# Editing a nanobody against a Spiroplasma PPC domain protein

The target is a PPC domain-containing protein from an unclassified Spiroplasma.

Target sequence, possibly a single domain: MELREKGLDLIVYLNTGEEISKIINKIVREYKIIDAKVTGYGWLSFLEYGVLIENDPIFSQKNHLIELVTVGSLIGLVEEHEMKLMVSAATKKGQHIGEFINGTVVNEFSLTISIIKNDI

Starting nanobody, numbered sequentially along the chain: EVKLVESGGGLVQPGGSLRLSCAASGSDFSALTPGWYRQTPGKQRDLVADITPLDSTNYGDSVKGRFTISRDNTKNTVYLQMNSLKPEDTAVYYCYGRYLALNQYWGQGTQVTVSS

Predicted structure:
């Protein structure tokens, strides 16, 4: 990956074969990020996501795609060191939307991690 | 509060090498982005190099390929290895550190002189 600091923003360019959740977790750990906003877009060769199908009790169906995936939006938060992201993506078969679990980069993927400043 | 103390400056011949060290004290060096600036009289401080918590490095154009920045989080220290030194590298070298955008800390500077 390539990482650049710009103010409170971390601009991250992921390489083919890198795993998005591992990279975000590494950045959160090494920068000791408590809270942040996360946005991203790009292309994946693998996407794992969940869809909430029952709320009482809570049950999410996990899905995974092993094909070329276009990610139009990866968006959410890091809260208390934990990422909670939603993904909106497309394949040749249609649209895929849900809770982001992980993805493997192909071609290009860009992340922005914007630190939410904590007082003291 | 971070305090930065430079060492390793001095006089060296052209083509020589020098290693600068900057010891940090205070909180949380591992999340700091430390680095080096240099200043010649009558000019602004120029970025020499910095290194992020994830070991991503950034170099000034005039030092790429000759200088190497590194960090040792167990010693709270950042290093600048300067090779193939030229007279135009003569400057006061300042250690600096930042926590992502807000707090900047500066050392007192160490003189590097490259002269025959």
């Amino acid at each position: 990956m390539e990482l650049r600091e710009k103010g409170l923003d971390l601009i991250v360019y992921l390489n083919t074969g890198e795993e998005i959740s591992k990279i975000i977790n590494k950045i959160v750990r090494e920068y000791k990020i408590i809270d942040a906003k996360v946005t991203g877009y790009g292309w994946l060769s693998f996407l794992e996501y969940g869809v909430l199908i029952e709320n009482d009790p809570i049950f999410s169906q996990k899905n995974h795609l092993i094909e070329l995936v276009t990610v139009g939006s990866l968006i959410g938060l890091v809260e208390e060191h934990e990422m909670k992201l939603m993904v909106s993506a497309a394949t040749k078969k249609g649209q895929h939307i849900g809770e982001f679990i992980n993805g493997t980069v192909v071609n290009e993927f860009s992340l922005t991690i914007s630190i939410i400043k904590n007082d003291i | 509060e971070v305090k930065l103390v430079e060492s390793g400056g001095g006089l060296v011949q052209p083509g020589g090498s020098l290693r600068l060290s900057c010891a940090a004290s205070g909180s949380d060096f591992s999340a700091l982005t430390p680095g080096w600036y240099r200043q010649t009289p009558g000019k602004q401080r120029d970025l020499v190099a910095d290194i992020t918590p994830l070991d991503s490095t950034n170099y000034g154009d005039s030092v790429k390929g000759r200088f190497t920045i590194s960090r040792d989080n167990t010693k709270n220290t950042v290093y600048l290895q300067m090779n193939s030194l030229k007279p135009e590298d003569t400057a006061v070298y300042y250690c600096y550190g930042r926590y992502l955008a807000l707090n900047q800390y500066w050392g007192q500077g160490t003189q590097v002189t490259v002269s025959s």

All structures and binding effects here come from computational prediction, not laboratory measurement.

## 1. Candidate P53R

Carrying P53R, the binder is predicted to bind less well than the starting sequence, our initial working design. Pro53, in CDR2, rests against Glu30 and Tyr31 on a target helix. Arginine could in principle pair with that glutamate, but the candidate cannot be placed reliably on the target. Proline stays.

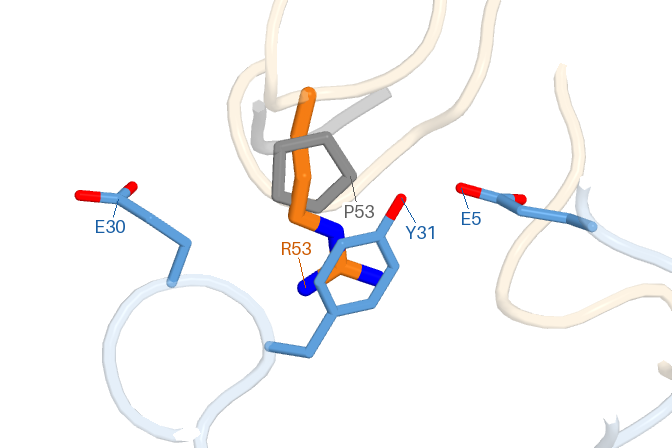
P53R near target Glu5, Glu30 and Tyr31, with the old side chain gray, the new one orange and target residues blue. Here and below, any dashes link polar atoms that lie close in one sampled model; the discussion ignores those that don't recur across predictions.

## 2. Candidate L102W

In this model, L102W appears to leave the binder worse at binding. Leu102, in CDR3, lies against target Leu8 and the side of Lys117. Tryptophan offers more hydrophobic surface, yet the complex becomes uncertain, perhaps because its rigid rings fit less easily. Leucine is kept.

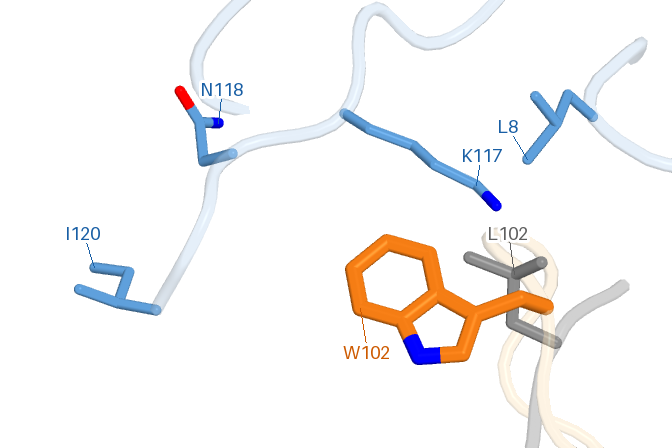
L102W beside target Leu8, Lys117, Asn118 and Ile120.

## 3. Candidate L54W

The predicted effect of L54W on binding is detrimental. Leu54, in CDR2, nestles among target Met1 and the helix residues Lys26, Ile27, Glu30 and Tyr31. Tryptophan yields no dependable binding arrangement, suggesting that this patch cannot take the extra bulk. The edit is dropped.

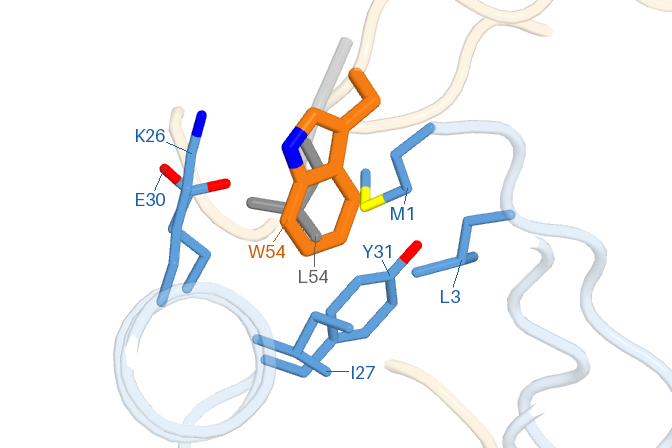
L54W among target Met1, Leu3, Lys26, Ile27, Glu30 and Tyr31.

## 4. Candidate S56G

With S56G, the binder's predicted binding is impaired. Ser56, in CDR2, only grazes target Leu3, so the lost contact hardly explains why the glycine candidate has no clear placement. Glycine may loosen the loop, or the starting complex may simply be easy to unsettle. The working design stands.

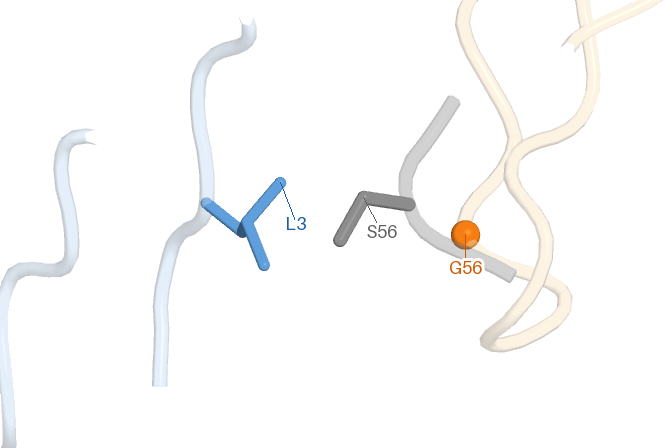
S56G next to target Leu3.

## 5. Candidate P53Y

P53Y appears, in the model, to make the binder worse at binding. Tyrosine might stack with target Tyr31, which Pro53 touches along with Glu30, but no trustworthy complex emerges. Like arginine, it is much larger than proline and lacks its backbone constraint. Proline remains.

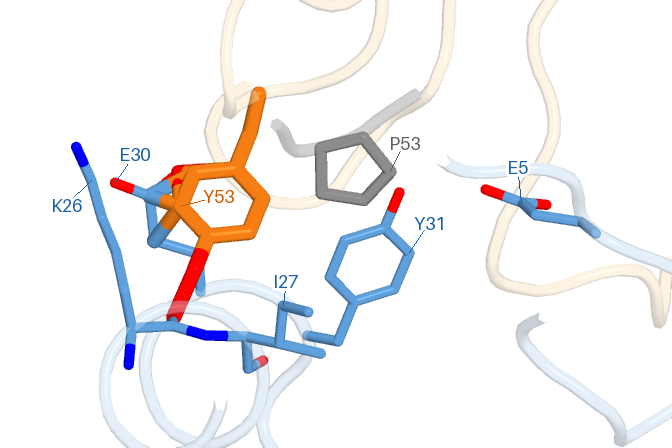
P53Y near target Glu5, Lys26, Ile27, Glu30 and Tyr31.

## 6. Candidate L54A

The computed effect of L54A on binding is unfavorable. Alanine is probably too short to bridge target Met1 and the helix as Leu54 does, and the binder's position becomes uncertain. Shrinking this side chain helps no more than enlarging it, so leucine stays.

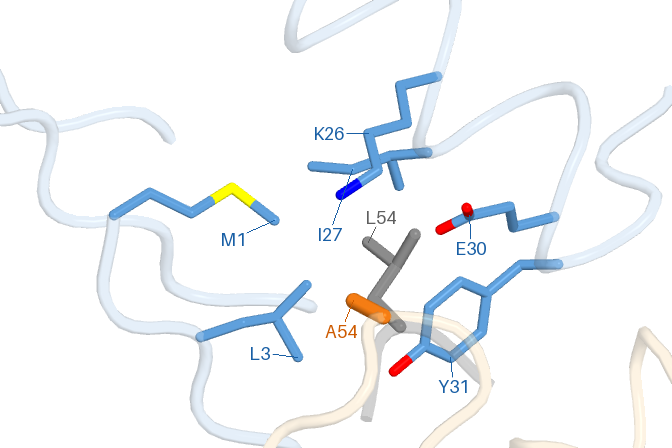
L54A facing target Met1, Leu3, Lys26, Ile27, Glu30 and Tyr31.

## 7. Candidate P53V

Carrying P53V, the binder is expected to bind more weakly than the working design. Valine is nonpolar and close to proline in size, yet it gives no reliable counterpart to the contacts with target Glu30 and Tyr31. Bulk alone therefore cannot explain the results here, and proline's ring may hold CDR2 in shape. The edit is discarded.

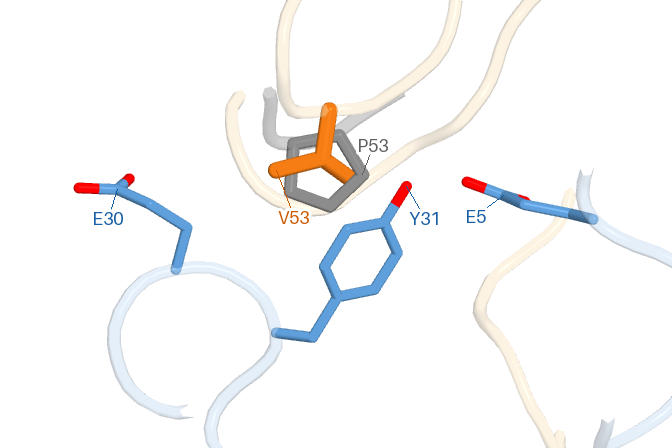
P53V beside target Glu5, Glu30 and Tyr31.

## 8. Candidate L54F

In this model, L54F leaves the binder poorer at binding. Phenylalanine preserves hydrophobicity, but the fit against target Met1 and the helix gives way to an uncertain complex. Together with tryptophan and alanine, this suggests that the patch prefers leucine's intermediate size and branched shape. Leu54 is retained.

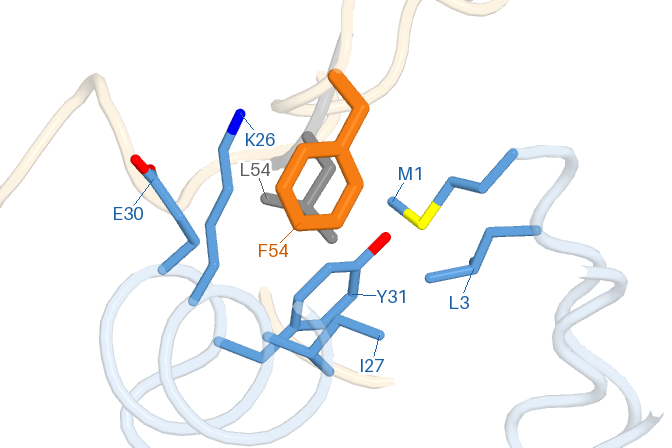
L54F among target Met1, Leu3, Lys26, Ile27, Glu30 and Tyr31.

## 9. Candidate L100K

The effect of L100K on predicted binding is harmful. Leu100, in CDR3, contacts target Glu5 and a hydrophobic cluster of Leu8, Leu10, Tyr31 and Ile115. Lysine could pair with Glu5, but burying its charge in that cluster is probably costly, and no convincing placement results. Leucine stays.

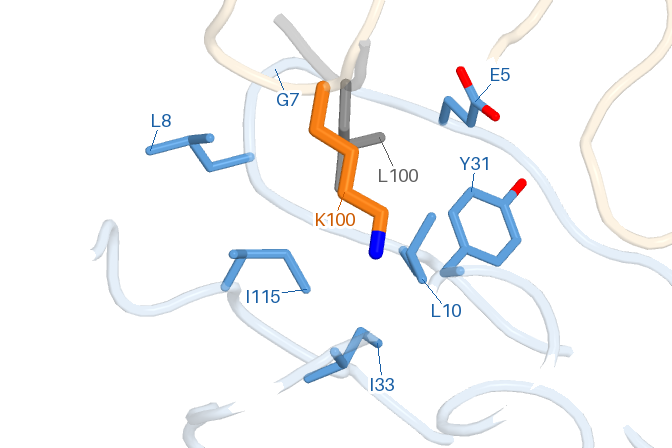
L100K, laid onto the earlier design's pose, near target Glu5, Leu8, Leu10, Tyr31 and Ile115.

## 10. Candidate L100N

With L100N, the binder again falls below the working design in predicted binding. Asparagine roughly resembles leucine in outline, but its amide needs hydrogen-bond partners that the target's hydrophobic cluster is unlikely to supply. The complex is unresolved, hinting that even uncharged polarity is unwelcome. The edit is set aside.

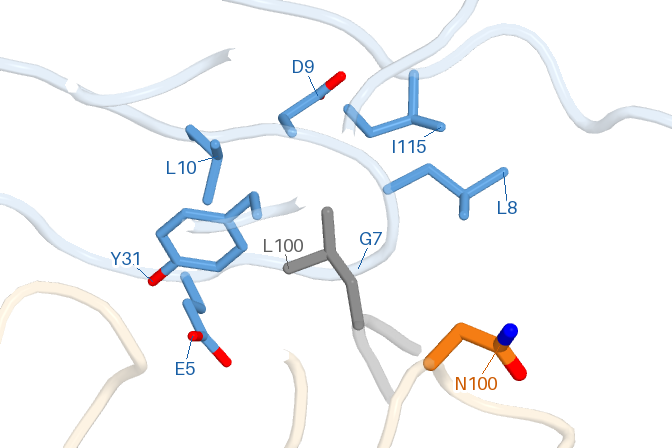
L100N, laid onto the earlier design's pose, near target Glu5, Leu8, Leu10, Tyr31 and Ile115.

## 11. Candidate N103Y

In this model, N103Y appears to leave the binder far better at binding. Neither asparagine nor tyrosine at this CDR3 position holds a steady target contact here, so direct contact does not explain the gain.

The changes lie elsewhere. Binder Tyr99 now leans on target Tyr31 and hydrogen-bonds to its backbone, and binder Ala101 forms a backbone-to-backbone hydrogen bond with target Gly7. Binder Leu54 meanwhile loses touch with target Ile27. Tyr103 may settle CDR3 into a shape that presents its neighbors better. This candidate becomes the working design.

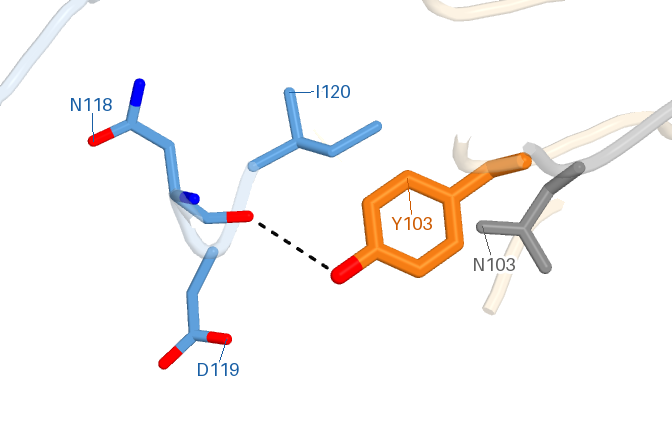
N103Y with target Asn118, Asp119 and Ile120.

## 12. Candidate Q104E

The predicted effect of Q104E on binding is essentially neutral. Neither glutamine nor glutamate at this CDR3 position keeps contact with the target, so the added charge presumably finds nothing to attract or repel. The working design keeps Gln104.

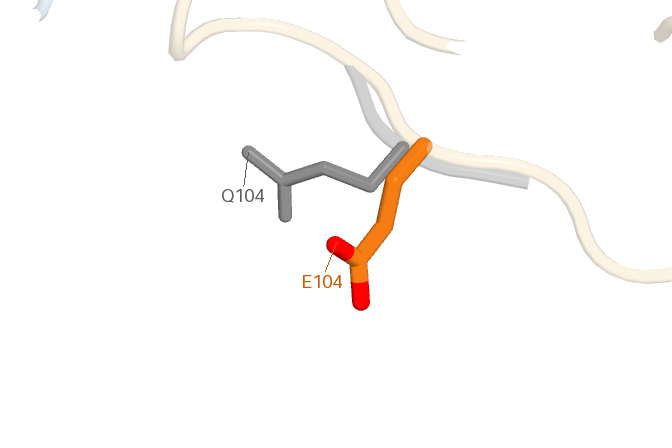
Q104E, with no target residue close enough to be drawn.

## 13. Candidate A101F

Carrying A101F, the binder is greatly impaired in predicted binding. Ala101, in CDR3, sits against Gly7 in a target loop, their backbones joined by a hydrogen bond. Phenylalanine still touches Gly7 but loses that bond, and Leu54 regaining target Ile27 does not compensate. The large ring probably disturbs the close approach of the backbones. Alanine stays.

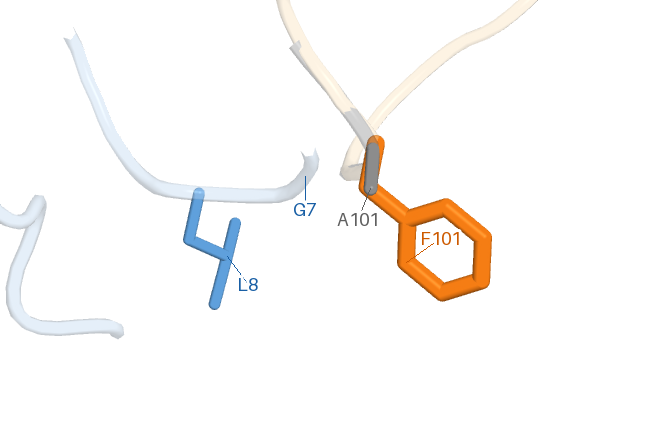
A101F against target Gly7 and Leu8.

## 14. Candidate L100I

In the model, L100I makes the binder much worse at binding. Leu100 now contacts target Glu5, Leu8, Leu10 and Ile115; isoleucine keeps them all and adds Tyr31, so the contacts do not explain the loss. Branching next to the backbone may strain the loop or the fit. With lysine and asparagine also disfavored, this site seems to need leucine's shape as well as its hydrophobicity. Leucine is kept.

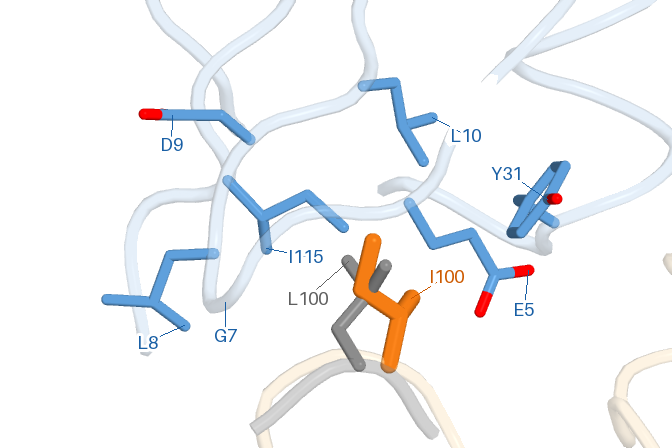
L100I among target Glu5, Leu8, Leu10, Tyr31 and Ile115.

## 15. Candidate S56D

The computed effect of S56D on binding is favorable. Ser56 has no steady target contact in the working design, whereas aspartate rests against target Leu3 and hydrogen-bonds to its backbone. A carboxylate is a good acceptor for an exposed backbone NH, so it plausibly anchors CDR2 to this strand, which glycine, lacking a side chain, could not do in the same way.

Elsewhere, binder Asp28 gains contact with target Ile120 and binder Tyr99 with target Ile115 and Asn118, while Pro53 loses target Glu30. S56D joins N103Y in the working design.

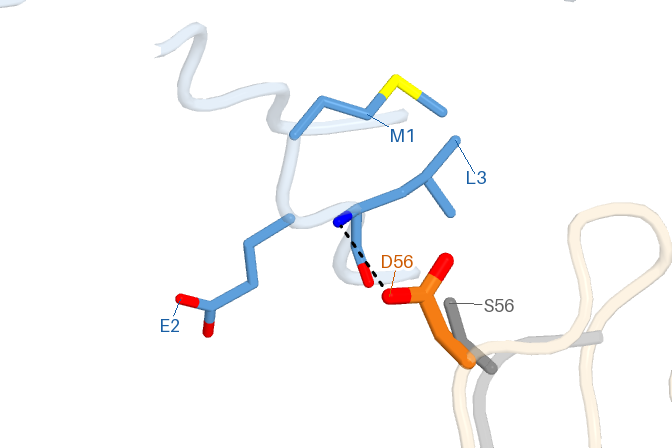
S56D beside target Met1, Glu2 and Leu3.

## 16. Candidate D28S

With D28S, the binder is about unchanged in predicted binding. Asp28, in CDR1, forms a salt bridge with target Lys32 and touches Ile120. Serine keeps only the Ile120 contact, suggesting that the salt bridge adds little, perhaps because water competes for both charges. Aspartate is retained.

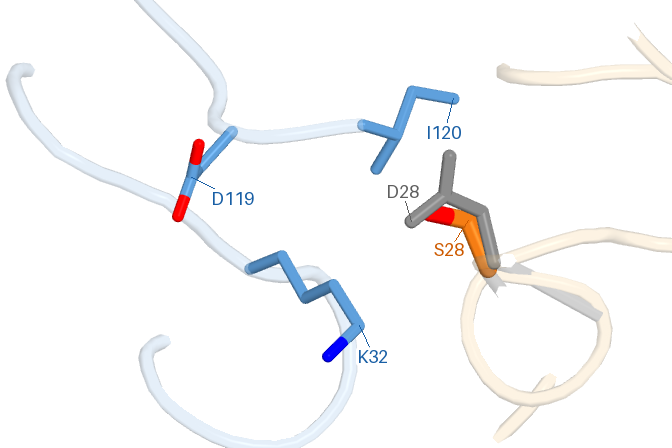
D28S near target Lys32, Asp119 and Ile120.

## The final design

The best design overall carries S56D/N103Y. It is predicted to bind far better than the start, with a confidently modelled interface in which Tyr103 now touches target Ile120 and Leu54 reaches both Leu3 and Ile27.

Final sequence: EVKLVESGGGLVQPGGSLRLSCAASGSDFSALTPGWYRQTPGKQRDLVADITPLDDTNYGDSVKGRFTISRDNTKNTVYLQMNSLKPEDTAVYYCYGRYLALYQYWGQGTQVTVSS

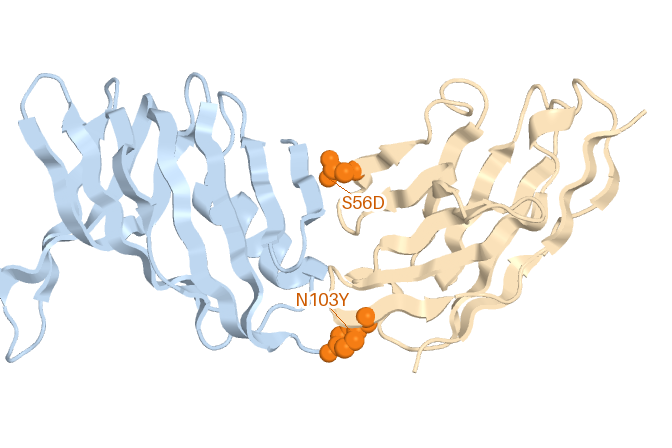
The whole final complex, with the target pale blue, the binder pale orange and side chains that differ from the start as orange spheres.

## What this target wants from a binder

In CDR3, the predictions favor leucine at 100 in the target's hydrophobic cluster, a small residue at 101 that permits backbone pairing with target Gly7, and leucine over tryptophan at 102 beside target Leu8. Tyrosine at 103 brings the largest predicted gain, apparently by helping Tyr99 and Ala101 engage.

In CDR2, they favor proline at 53 against target Tyr31, leucine at 54 between the target's N-terminus and helix, and aspartate at 56 to meet the backbone of target Leu3. Binder Thr33 and Arg98 hold target Glu5 through a hydrogen bond and a salt bridge, though neither is tested by an edit. Charge seems to matter little at binder positions 28 and 104.

The predictions argue against aromatic bulk at 53, 54, 101 and 102, arginine or valine at 53, alanine at 54, glycine at 56, and polar residues or isoleucine at 100. The evidence for 53, 54, 102, glycine at 56 and polarity at 100 comes from uncertain complexes built on the starting design, so the structural reasons there remain tentative.